Designing a minibinder against a PilZ domain-containing protein

The target is a PilZ domain-containing protein from Oryzomicrobium.

Target sequence: MIEHRMHRRFPVRWPVAIVFDHAAERSTYRGLTWDLSLGGAAILSERNLFVPGTVTLLISVPPLYPDHRQPLIEVRAKMAYTVLSNTHDCFRLGIRFEQFKDNGEQRLLDCLQARYEIIA

Starting binder: MNLDDLSKLSDEELFEFEDRAFEEFLAARRAARRSGSGSSSFDDAFFERFYRFQIAFHRELRRRAERRQ

All structures and binding changes here are computed predictions, not measurements.

1. Do p.Phe22Tyr and p.Arg64Val raise the binder's affinity? Prediction: No, it falls sharply, so the starting design remains the incumbent, the best so far. Phe22, in the binder's second helix, packs against target Arg13, Leu32 and Trp34, while Arg64, in its third, grazes target Ile118. The variant has no reliable placement, but an added hydroxyl may suit the greasy patch around Phe22 poorly.

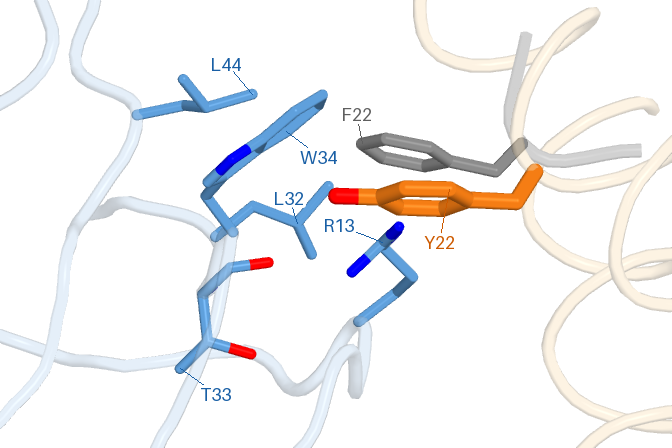
Here p.Phe22Tyr is overlaid on the earlier pose, with the old side chain gray, the new one orange, and target residues including Arg13, Leu32 and Trp34 blue. Only one of the repeated predictions is pictured each time, with dashes for its possible hydrogen bonds; only those that persist from model to model count as bonds in the text.

2. Do p.Glu23Leu and p.Asp44Trp make a better or a worse binder? Prediction: A much worse one, with no dependable pose. Glu23 only brushes target Trp34 and His88, and Asp44 target Arg30, so these contacts hardly explain the loss.

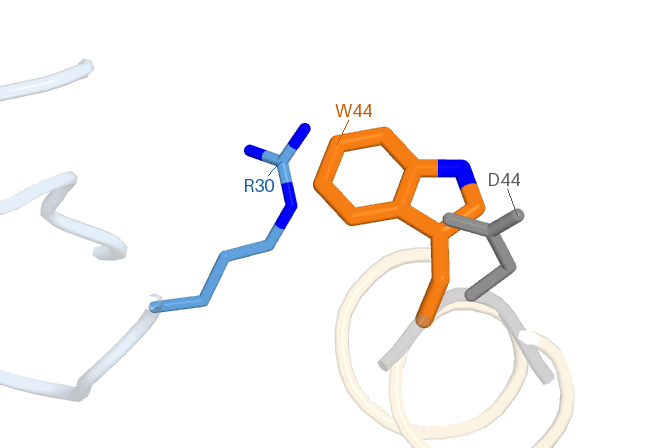
The change p.Asp44Trp beside target Arg30.

3. Are p.Glu18Phe and p.Phe22Leu likely to hurt the interaction? Prediction: Yes, badly, and the binder's position becomes uncertain. Phenylalanine cannot form Glu18's salt bridge to target Arg115, and leucine lacks the flat ring that Phe22 lays against the target. Either loss could be responsible.

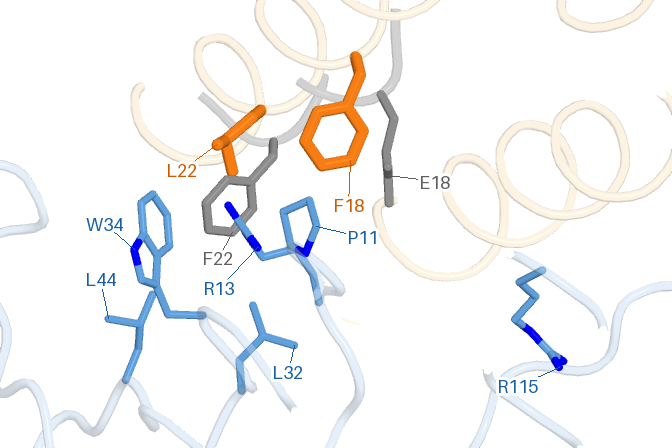
The changes p.Phe22Leu and p.Glu18Phe among target Arg13, Leu32, Trp34 and Arg115.

4. Which binds more tightly, the incumbent or a variant with p.Glu23Ile and p.Arg29Glu? Prediction: The incumbent. Arg29, in the second helix, pairs with target Glu46 and hydrogen-bonds to the backbone of target His88 and Asp89. Neither new residue keeps a steady contact, and this acidic patch probably repels glutamate.

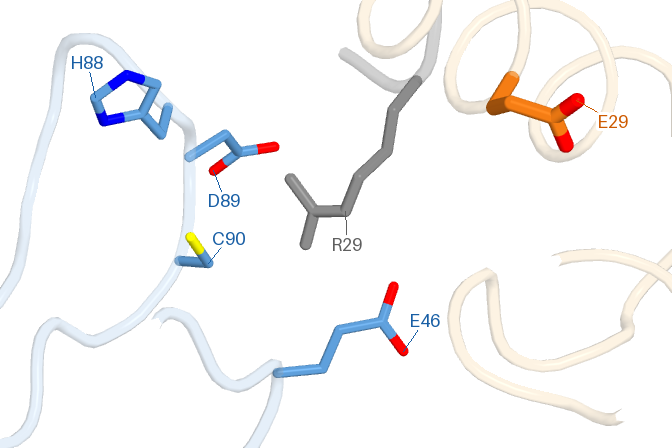
The change p.Arg29Glu near target Glu46, His88 and Asp89.

5. Is p.Phe22Tyr with p.Arg68Thr a gain in affinity? Prediction: No, a large loss, without a trustworthy pose. Arg68, at the third helix's end, merely skims target Glu117 and Ile118. Tyr22 has now fared badly with two different companions, which points to it without isolating it.

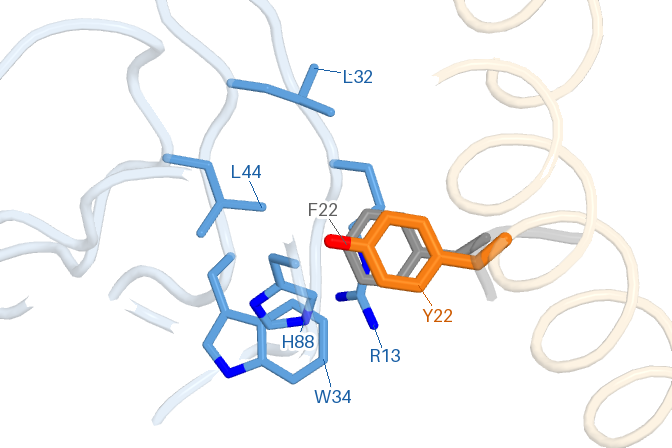
The change p.Phe22Tyr among target Arg13, Leu32, Trp34 and Leu44.

6. Do p.Arg30Thr, p.Ser41His and p.His58Tyr leave the binder better or worse? Prediction: Neither, and the incumbent stays. Thr30 gives up Arg30's hydrogen bond to the backbone of target Thr87, while His41, in the binder's loop, gains hydrogen bonds to target Glu46. Tyr58 keeps His58's bond to target Trp14 and adds one to target Arg115. Gains and losses may cancel.

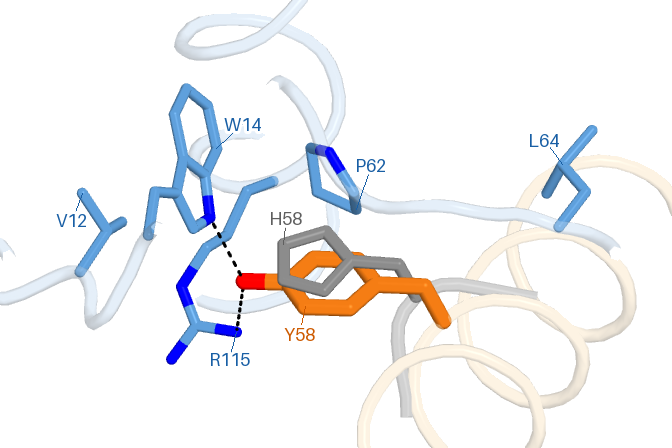
The change p.His58Tyr near target Trp14, Pro62 and Arg115.

7. Will p.Phe47Met and p.Glu66Arg harm the interaction? Prediction: No, it stays about the same, and neither is kept. In the third helix, Met47 retains Phe47's packing on target Pro15 and Leu32, though not Gly31, suggesting that a ring is optional here. Position 66 goes from grazing target Tyr65 to having no lasting contact.

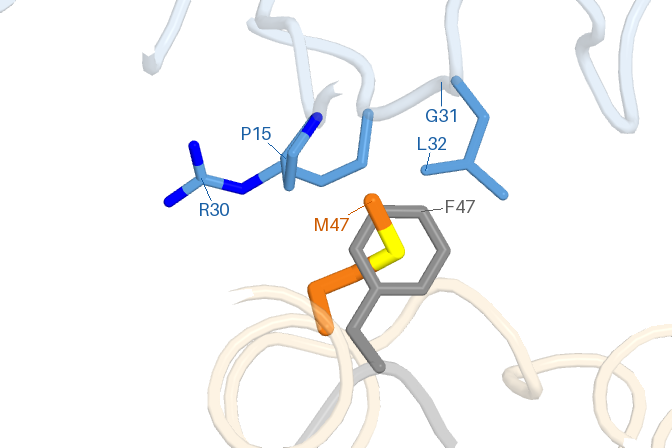
The change p.Phe47Met beside target Pro15, Gly31 and Leu32.

8. Compare the incumbent with a variant carrying p.Leu26Arg, p.Asp44Ser and p.Arg62Lys: which holds the target more tightly? Prediction: The incumbent, by far, and the variant cannot be placed reliably. Leu26 packs on target Leu44 and His88, Arg62 packs on target Leu64 and Tyr65, and Asp44 is peripheral. Burying a charge at position 26 is a plausible cause, though unproven.

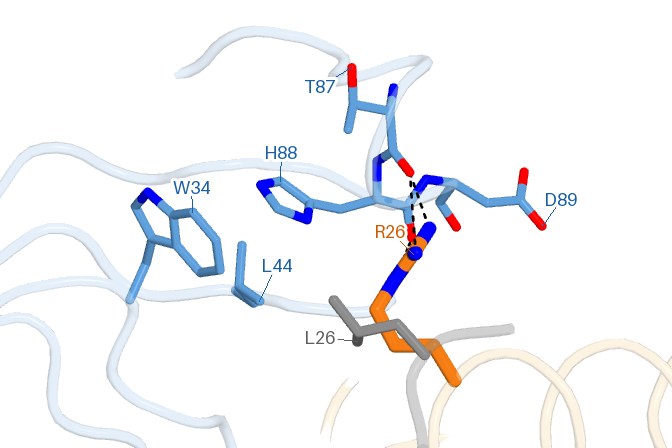
The change p.Leu26Arg near target Trp34, Leu44 and His88.

9. Do p.Phe22Leu and p.Arg29Lys increase affinity? Prediction: No, they reduce it, and the pose is in doubt. Lysine keeps the charge that faces target Glu46 but lacks arginine's broad fan of hydrogen-bond donors. Position 22 is also suspect, since both leucine and tyrosine there accompany losses, perhaps because phenylalanine fits closely.

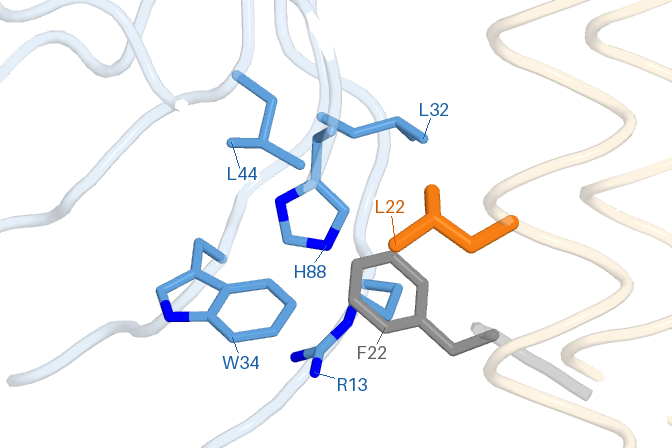
The change p.Phe22Leu among target Arg13, Leu32 and Trp34.

10. Is the binder better or worse with p.Glu18Gln and p.Arg59Leu? Prediction: Worse. Neutral Gln18 loses the salt bridge to target Arg115 and only brushes target Pro11 and Tyr116. Leu59 packs on target Tyr65, where Arg59 merely skirts that loop, but this apparently fails to compensate.

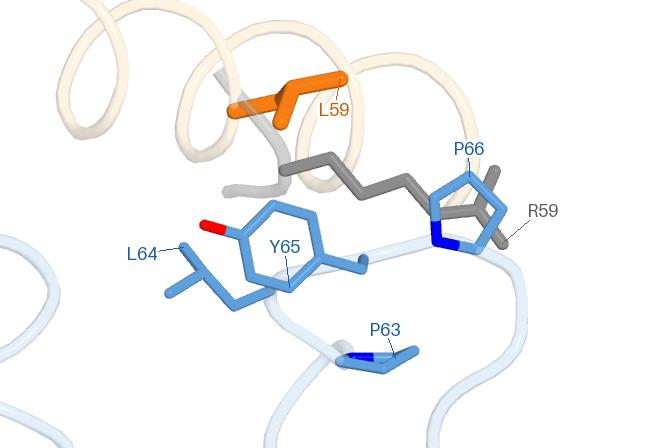
The change p.Arg59Leu beside target Pro63, Leu64, Tyr65 and Pro66.

11. Should we expect p.Arg30Leu and p.Tyr51Trp to weaken binding? Prediction: No, they help, and this variant becomes the incumbent. Leu30 drops the hydrogen bond to target Thr87 but still packs on target Asp89. Trp51, like tyrosine, rests on target Pro15 and Pro62, and its larger ring may cover them better. Binder Glu18 also gains a salt bridge to target Arg13, so the credit cannot be assigned.

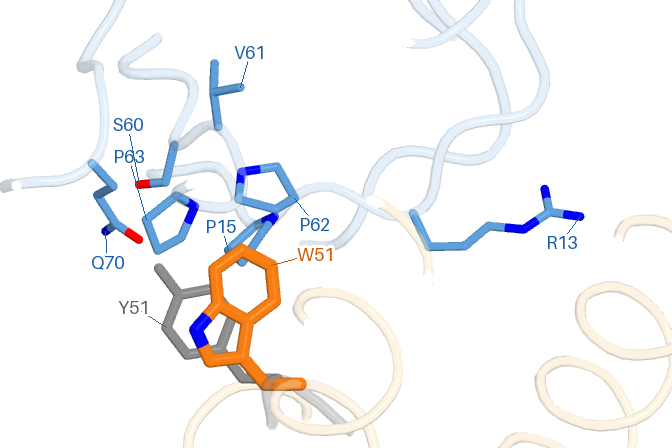
The change p.Tyr51Trp among target Pro15, Pro62 and Pro63.

12. Which binds more tightly, a variant with p.Asp19Tyr, p.Glu23Leu and p.Arg33Ala, or the incumbent? Prediction: The incumbent, by a wide margin. Tyr19 trades a salt bridge to target Arg13 for packing on target Trp34, and Leu23 adds only a graze of target His88. Ala33 forfeits Arg33's bridges to target Glu46 and Asp89, and binder Arg29 loses its bridge too. The missing charge pairs probably outweigh the new contacts.

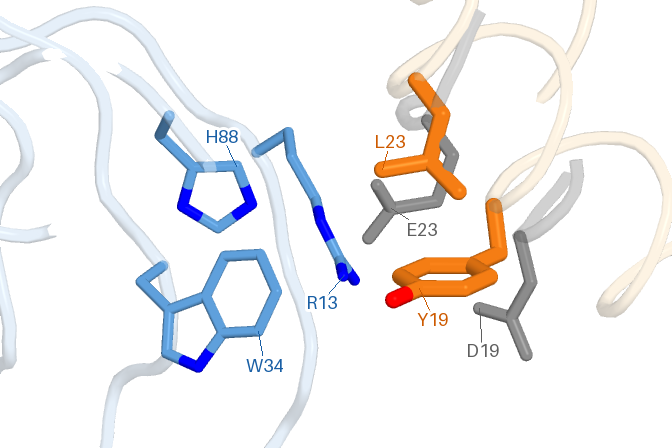
The changes p.Asp19Tyr and p.Glu23Leu near target Arg13, Trp34 and His88.

13. Do p.Glu18Trp and p.Leu61His bring a gain in affinity? Prediction: No, a steep drop, with no convincing pose. Tryptophan removes the charge that pairs with target Arg13, and histidine puts a polar ring where Leu61 packs on target Arg115 and Ile118. Either could be costly.

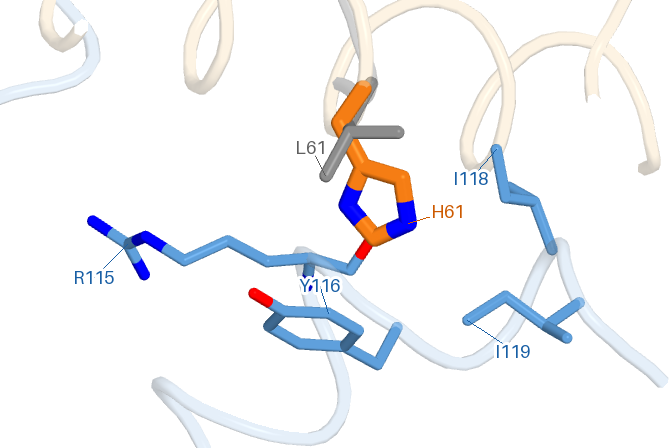
The change p.Leu61His overlaid on the earlier pose, near target Arg115, Tyr116 and Ile118.

14. Do p.Arg62Tyr and p.Ala65Asn give a better or a worse binder? Prediction: A better one, the new incumbent. Tyr62 keeps Arg62's packing on target Leu64 and adds target Ala114. Where Ala65 scarcely reaches the target, Asn65 hydrogen-bonds to the backbone of target Gln113 and Ala114 and packs on Ala114 and Glu117. An amide plausibly suits the free carbonyls at the end of this target helix.

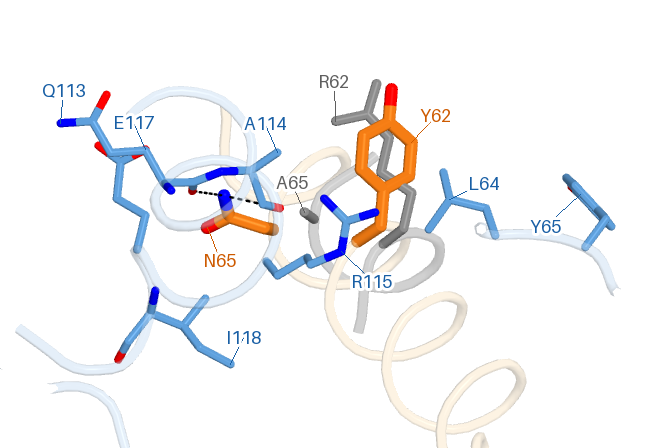
The changes p.Ala65Asn and p.Arg62Tyr near target Leu64, Gln113, Ala114 and Glu117.

15. Are p.Trp51Glu and p.Leu61Arg likely to hurt binding? Prediction: Yes, so both are discarded. Trp51 now covers target Pro15, Pro62 and Pro63, whereas Glu51 reaches only Pro63. Arg61 keeps Leu61's packing on target Arg115 and Tyr116 but brings like charges together, and binder Glu18 loses its salt bridge. Both sites probably prefer nonpolar side chains.

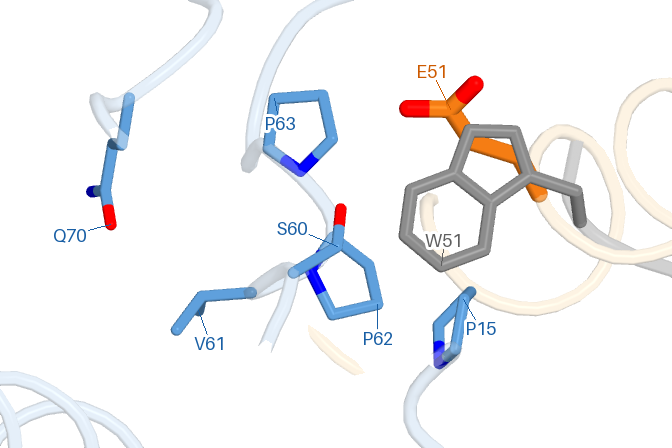
The change p.Trp51Glu among target Pro15, Pro62 and Pro63.

16. Set p.Ser41Gly, p.Phe47Leu and p.Gln69Lys against the incumbent: which binds more tightly? Prediction: The variant, which takes over. Gly41, like serine, just brushes target Glu46, and Leu47 keeps target Pro15 but releases Leu32. Terminal Lys69 packs on target Ile118, where glutamine has no steady partner, and binder Asp11 and Arg64 gain target Ile119. A firmer grip on the target's tail may explain the gain.

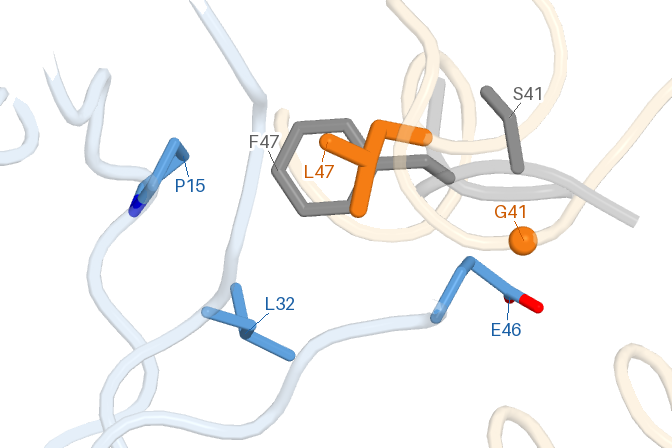
The changes p.Phe47Leu and p.Ser41Gly with target Pro15, Leu32 and Glu46.

17. Do p.Arg33Lys and p.Ser40Tyr improve affinity? Prediction: Yes, and both are kept. Lys33 preserves the salt bridges to target Glu46 and Asp89 and adds a hydrogen bond to Asp89's backbone. In the binder's loop, Tyr40 packs on target Glu46, where serine makes no lasting contact. Either may strengthen the hold on this acidic patch.

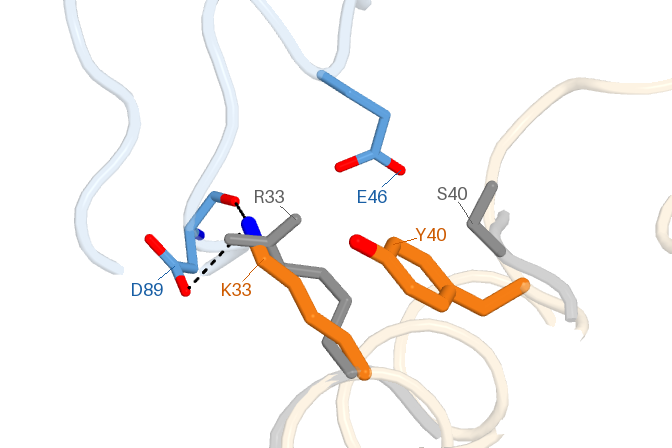
The changes p.Arg33Lys and p.Ser40Tyr beside target Glu46 and Asp89.

Variant 17 is the best overall, with a confidently modelled interface and far better predicted binding than the start. It carries p.Arg30Leu, p.Arg33Lys, p.Ser40Tyr, p.Ser41Gly, p.Phe47Leu, p.Tyr51Trp, p.Arg62Tyr, p.Ala65Asn and p.Gln69Lys.

Final binder: MNLDDLSKLSDEELFEFEDRAFEEFLAARLAAKRSGSGSYGFDDAFLERFWRFQIAFHRELYRRNERRK

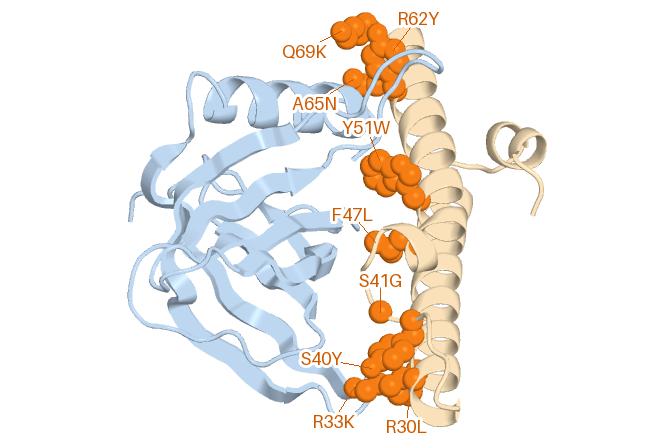
The final complex, with the target pale blue, the binder pale orange, and side chains that differ from the start as orange spheres.

What does this target want? Every change comes with others, so the preferences are inferences. The predictions favor a nonpolar core, with binder Phe22 on target Arg13 and Trp34, Leu26 on target Leu44 and His88, and Phe42 across the neighboring strands. They favor a large aromatic at binder position 51 over the target's prolines, while a smaller hydrophobic residue suffices at 47.

Around that core, they favor matched charges: acidic binder residues 18 and 19 facing target Arg13, and Arg29 with a basic residue 33 facing target Glu46 and Asp89, with Tyr40 alongside. Along the binder's third helix and terminus, they favor a hydrogen-bonding ring at 58 for target Trp14, then Leu61, Tyr62, Asn65 and Lys69 to hold the target's last helix and tail.

They argue against replacing Phe22 with tyrosine or leucine, removing or reversing those paired charges, and putting charged or strongly polar side chains at binder positions 26, 51 or 61.